Binder mutations against a eukaryotic archease

The target is the protein archease: MFIGGDTLEEAFEQVAMSMFGYMTEIDKVDILMSQDIEADGHDMLSLLFHFLDEFLYVFSAEPYFIAKKVKILSFDRENFKIKARGYGEIFDLDKHPQGTEVKAITYSNMQVHENEDKCELFVIIDI

The starting minibinder is: RNLFIIIVTVEFEIGGRTYVLFLFLNDDDFDFDSDDDIDRLIERVRRFLERFIDRRDEPPYFRITIRGNGRPRLFFFRFFRRFFRRRRR

All structures and binding outcomes here are predictions from modelled complexes, not measurements.

Mutating binder Tyr19 to Ile and Asn26 to Trp is expected to weaken binding greatly. Tyr19 lies against target Ile124 and Asp126, while Asn26 hydrogen-bonds to the backbone of target Asp117 and Cys119. The variant has no reliably modelled complex, so either substitution could be responsible.

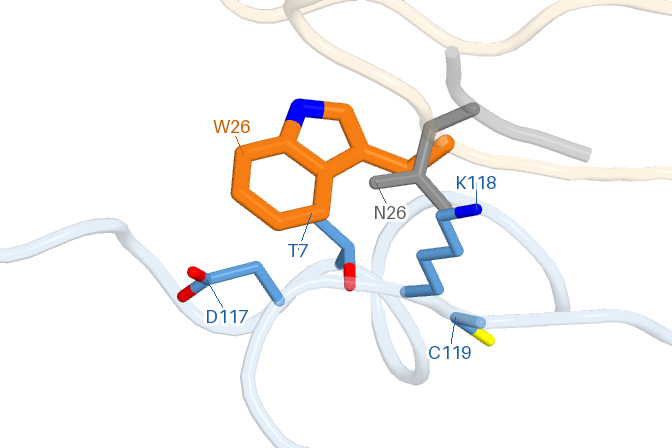
Asn26 to Trp near target Asp117, Lys118 and Cys119, with the old side chain gray, the new one orange and target residues blue. Throughout, dashed lines are the polar contacts of just the one model drawn; only those that persist from model to model count as bonds in the text.

Predicted affinity following binder Tyr19 to Lys and Leu21 to Gln turns out lower. Both sit on the second strand and touch target Ile124, with Leu21 also reaching Phe122. The variant's placement is uncertain, but polar groups may suit this greasy patch poorly.

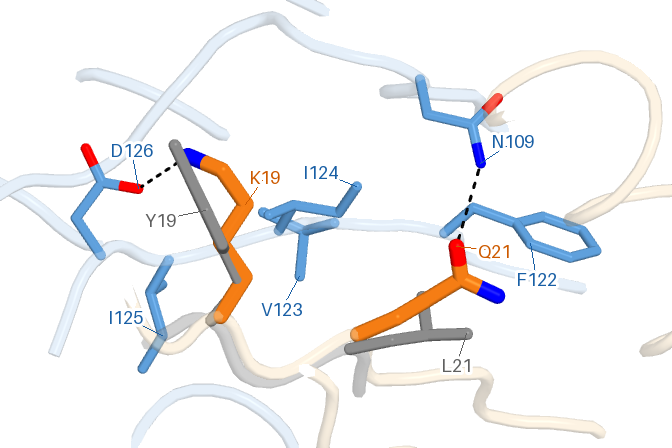
Tyr19 to Lys and Leu21 to Gln beside target Phe122, Ile124 and Asp126.

With binder Ile5 to Leu and Leu21 to Ala, modelled affinity stays about level, and the running best is unchanged. Position 5 lets go of target Glu10, and Ala21 keeps target Phe122 but loses Ile124. Those contacts seem dispensable, or are offset by small gains elsewhere.

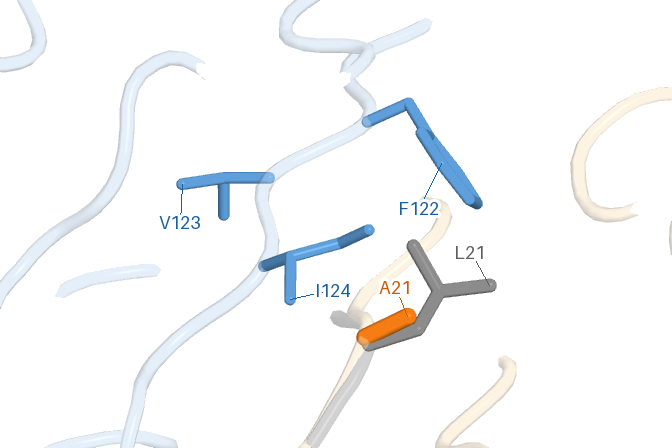
Leu21 to Ala beside target Phe122, Val123 and Ile124.

The next variant tries binder Leu3 to Met and Phe48 to Trp, and binding drops in the model. Leu3, in a loop, has no lasting target contact, whereas Phe48, on the first helix, rests against target Asn109, Gln111, Phe122 and Ile124. Tryptophan may be too bulky there, though the new complex is too uncertain to tell.

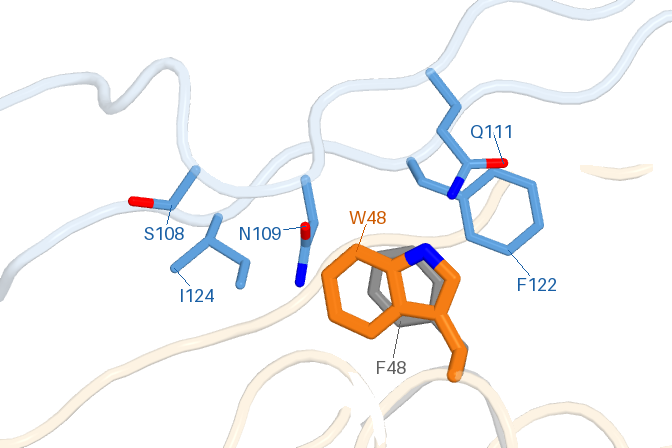
Phe48 to Trp among target Asn109, Gln111, Phe122 and Ile124.

Computationally, the binder carrying Phe22 to Gln and Phe24 to Ile binds less well than the running best. Both rings face a target helix: Phe22 meets Ser18, Met19 and Tyr22, and Phe24 meets Glu10, Ala11 and Gln14. No dependable arrangement emerges, plausibly because nonpolar coverage of the helix shrinks.

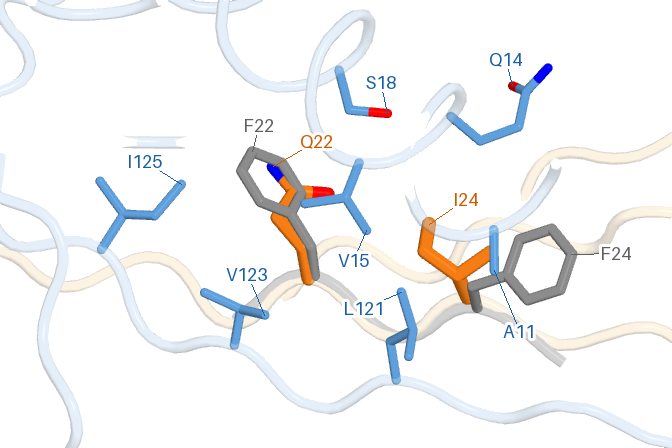
Phe22 to Gln and Phe24 to Ile near target Ala11, Gln14, Val15 and Ser18.

If you change binder Phe22 to Arg and Phe24 to Tyr, predicted binding goes down sharply. The model cannot place this variant with confidence. Burying a charge near target Met19 and Ile125, or a hydroxyl near target Ala11, would probably be costly.

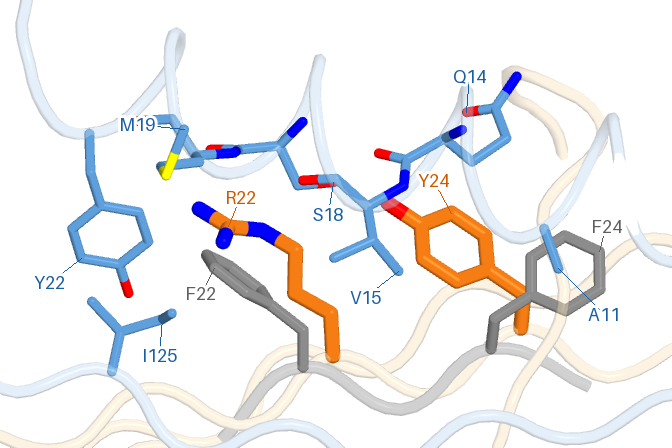
Phe22 to Arg and Phe24 to Tyr, laid onto the earlier design's pose, near target Ala11, Gln14, Met19 and Tyr22.

Binder Leu21 to Phe with Arg44 to Asp is expected to weaken binding. Arg44, on the first helix, forms a salt bridge with target Glu120, which aspartate would likely repel. The larger ring might also crowd target Phe122 and Ile124, but the variant's position is unresolved.

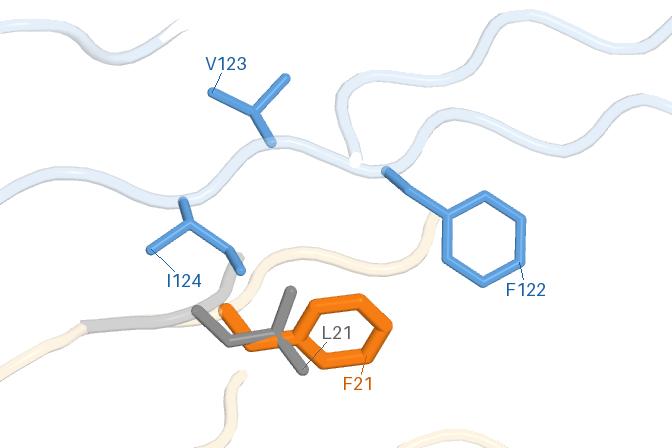
Leu21 to Phe beside target Phe122, Val123 and Ile124.

Computed affinity following binder Thr18 to Tyr and Phe22 to Leu turns out much higher, and this becomes the running best. Tyr18 preserves the backbone hydrogen bond and contact with target Ile127. Leu22 trades target Tyr22 for Val15, keeping Ser18, Met19, Ile125 and its backbone bond to Val123. Leucine may fit better between the target's helix and strand, but the two mutations share the credit.

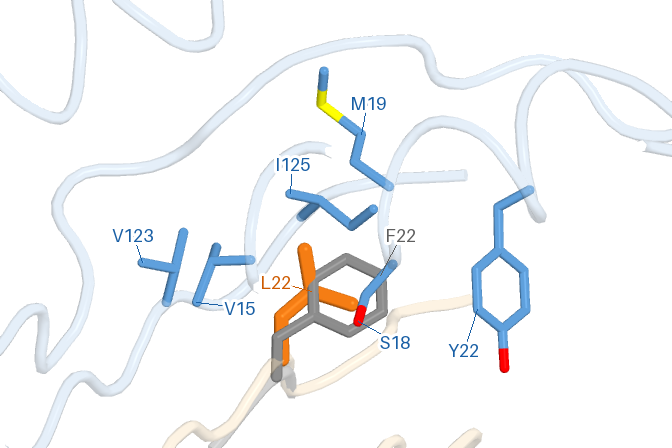
Phe22 to Leu among target Val15, Ser18, Met19, Tyr22 and Ile125.

With binder Tyr18 to Ser and Leu22 to Phe, predicted affinity falls far below the running best. Ser18 still holds target Ile127, and Phe22 touches everything leucine did, while binder Thr9 loses target Tyr22. These contacts hardly explain so large a fall, though it supports the value of Tyr18, Leu22 or both.

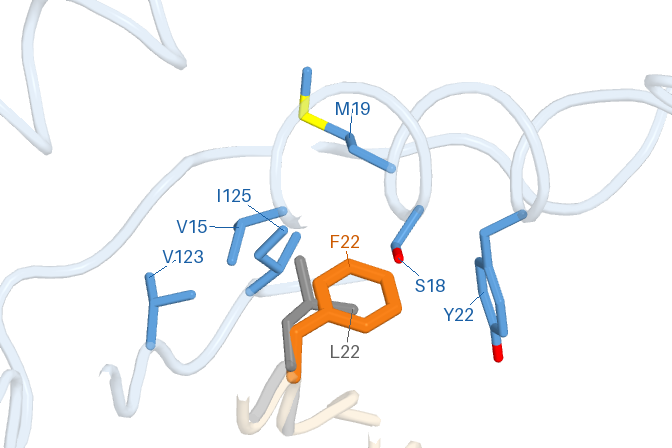
Leu22 to Phe among target Val15, Ser18, Met19, Val123 and Ile125.

Another variant tries binder Ile7 to Asn and Phe12 to Asp, both on the first strand, and modelled binding drops steeply. Position 7 moves from target Gln14 to Tyr22, and position 12 loses target Ile124. Binder Thr9 and Glu11 also lose interactions with target Tyr22, suggesting that the strand shifts when these hydrophobic residues turn polar.

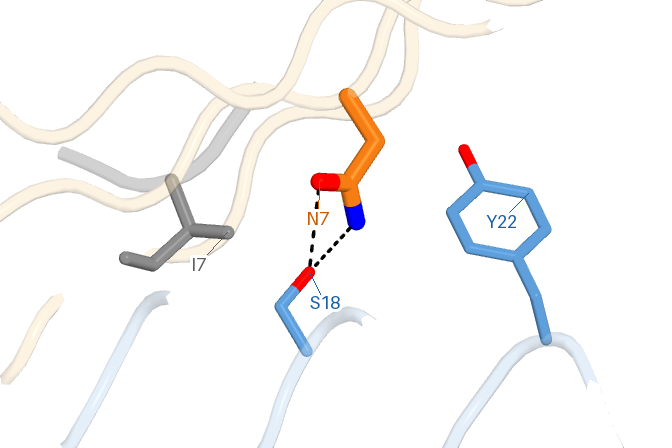
Ile7 to Asn near target Ser18 and Tyr22, with the old binder laid onto the new pose.

Computationally, the binder carrying Thr9 to Met and Val20 to Ile compares unfavorably with the running best. Met9 gives up target Tyr22 and only grazes Ser18. Ile20 retains valine's contacts with target Tyr22, Ile125 and Ile127, but binder Leu21 and Leu22 each lose a partner. The added bulk may disturb a close fit.

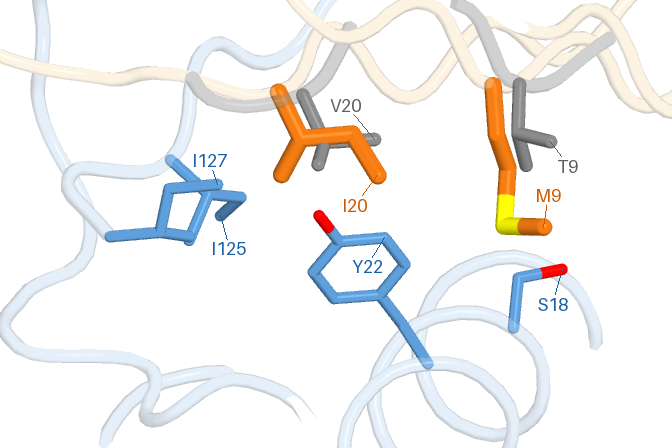
Thr9 to Met and Val20 to Ile near target Ser18, Tyr22, Ile125 and Ile127.

If you change binder Arg1 to His and Phe24 to Met, computed binding goes down a long way. Position 1, previously free of steady contact, just brushes target Glu10. Met24 keeps target Gln14 and Leu121 and adds Val15, but loses Glu10, Ala11 and Cys119. A flexible chain probably fills this site less well than a flat ring.

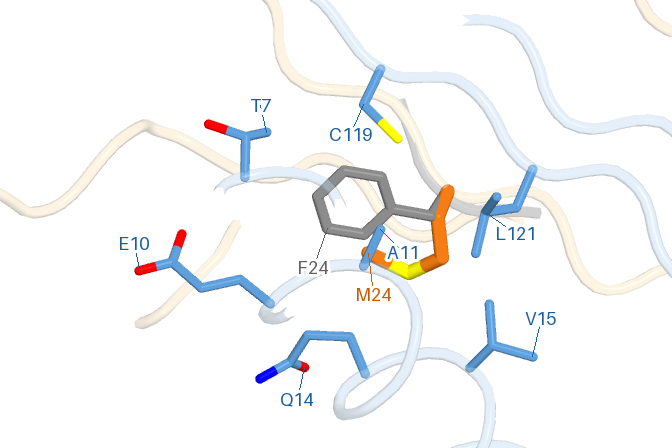
Phe24 to Met among target Glu10, Ala11, Gln14, Val15, Cys119 and Leu121.

Binder Glu11 to Ala with Leu21 to Arg is expected to weaken binding severely. Alanine cannot make Glu11's hydrogen bond to target Tyr22, and arginine brings charge to the site beside target Phe122 and Ile124. Either could matter, as no trustworthy complex results.

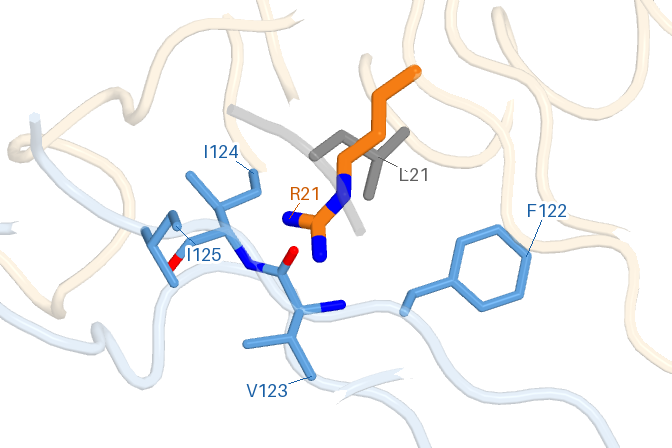
Leu21 to Arg, laid onto the earlier design's pose, beside target Phe122 and Ile124.

Predicted affinity following binder Glu11 to Met and Arg17 to Lys turns out lower. Met11 touches target Tyr22 and Ile127 but lacks the hydrogen bond. Lys17, though still positive, drops the salt bridge to target Asp126. The extra nonpolar contact apparently cannot replace these polar links.

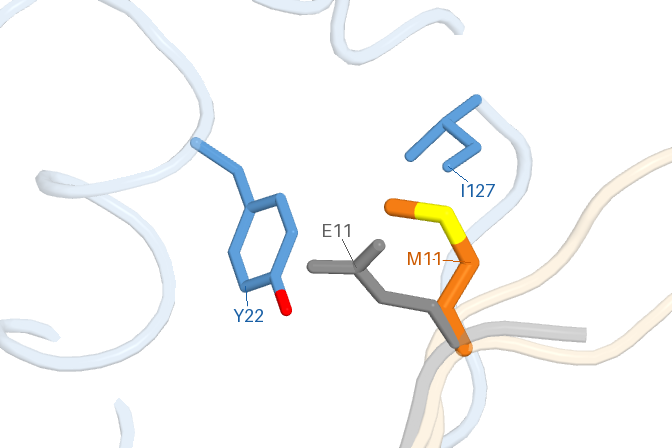
Glu11 to Met beside target Tyr22 and Ile127.

With binder Phe12 to Leu and Phe48 to Ser, modelled affinity is greatly diminished. Leu12 no longer reaches target Ile124, and Ser48 retains only Phe122 of the target residues its predecessor covered. Removing both rings likely leaves this face of the target's strand poorly buried.

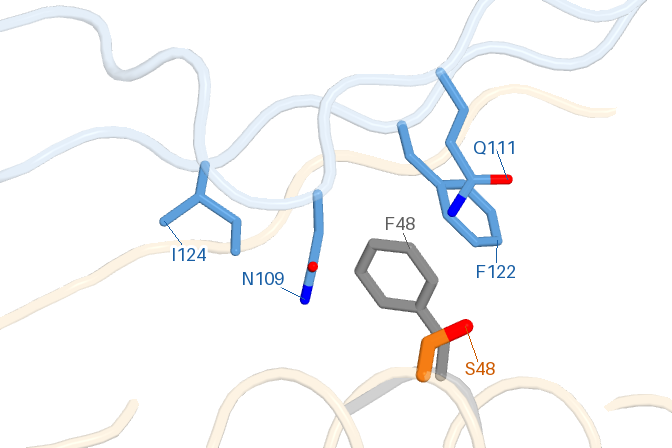
Phe48 to Ser near target Asn109, Gln111, Phe122 and Ile124.

A variant tries binder Tyr18 to Ser and Phe24 to Val, and binding drops markedly in the model. Both keep their backbone hydrogen bonds, but Val24 loses side-chain contact with target Glu10, Cys119 and Leu121 while gaining Val15. Binder Asn26 also loses its bond to target Asp117. Strand pairing seems insufficient without the large side chains.

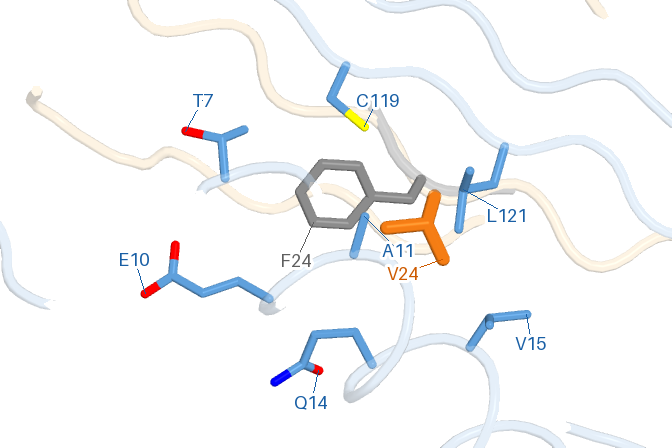
Phe24 to Val among target Glu10, Ala11, Gln14, Val15, Cys119 and Leu121.

Computationally, the binder carrying Thr9 to Asn and Phe75 to Val binds better than the running best and replaces it. Asn9 touches target Tyr22 as threonine did, and binder Leu22 now reaches that ring too. Position 75, on the fourth strand, has no steady target contact before or after. The contacts leave the gain largely unexplained.

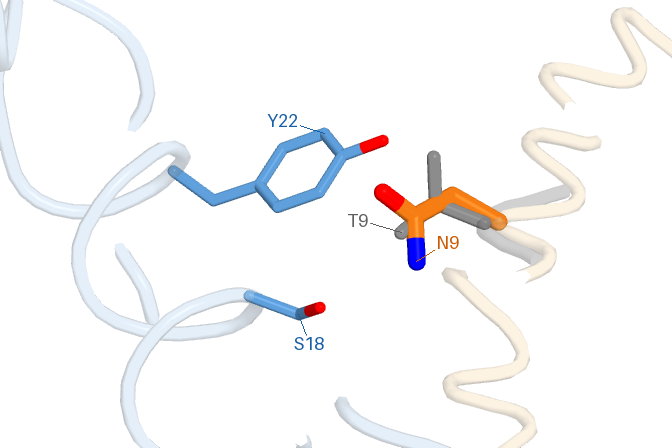
Thr9 to Asn beside target Ser18 and Tyr22.

The best design overall carries Thr9 to Asn, Thr18 to Tyr, Phe22 to Leu and Phe75 to Val. It has a confidently modelled interface and is predicted to bind far better than the start.

Its sequence is: RNLFIIIVNVEFEIGGRYYVLLLFLNDDDFDFDSDDDIDRLIERVRRFLERFIDRRDEPPYFRITIRGNGRPRLVFFRFFRRFFRRRRR

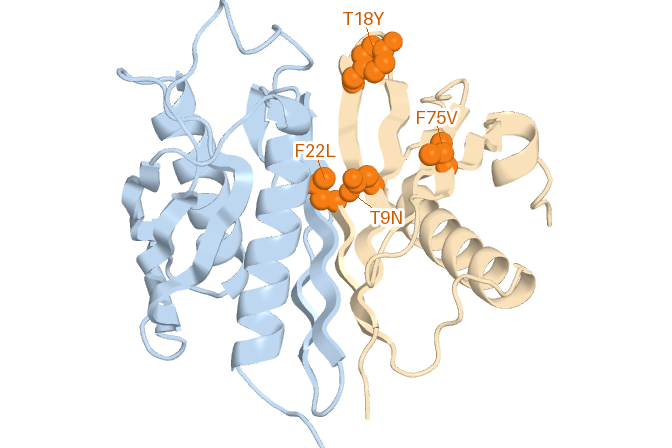
The final complex, with the target pale blue, the binder pale orange and side chains that differ from the start as orange spheres.

The predictions favor a binder strand that pairs with the target's last strand, through backbone hydrogen bonds from binder positions 18, 20, 22 and 24 to target Ile127, Ile125, Val123 and Leu121. On the side toward the target's helix, they favor Tyr18, a compact Val20, an aliphatic Leu22 and an aromatic Phe24. On the other side, binder Tyr19, Phe48 and Phe52 cover the area around target Ile124, with leucine or alanine at position 21. Polar links line the edges: binder Glu11 to target Tyr22, Arg17 to target Asp126, Arg44 to target Glu120, and Asn26 to the target's backbone. Short polar side chains suit binder position 9.

Because mutations come in pairs, these individual preferences are inferences. The models argue against polar or charged residues at binder positions 7, 21 and 22, replacing the phenylalanines at 12, 24 or 48, and giving up the polar links.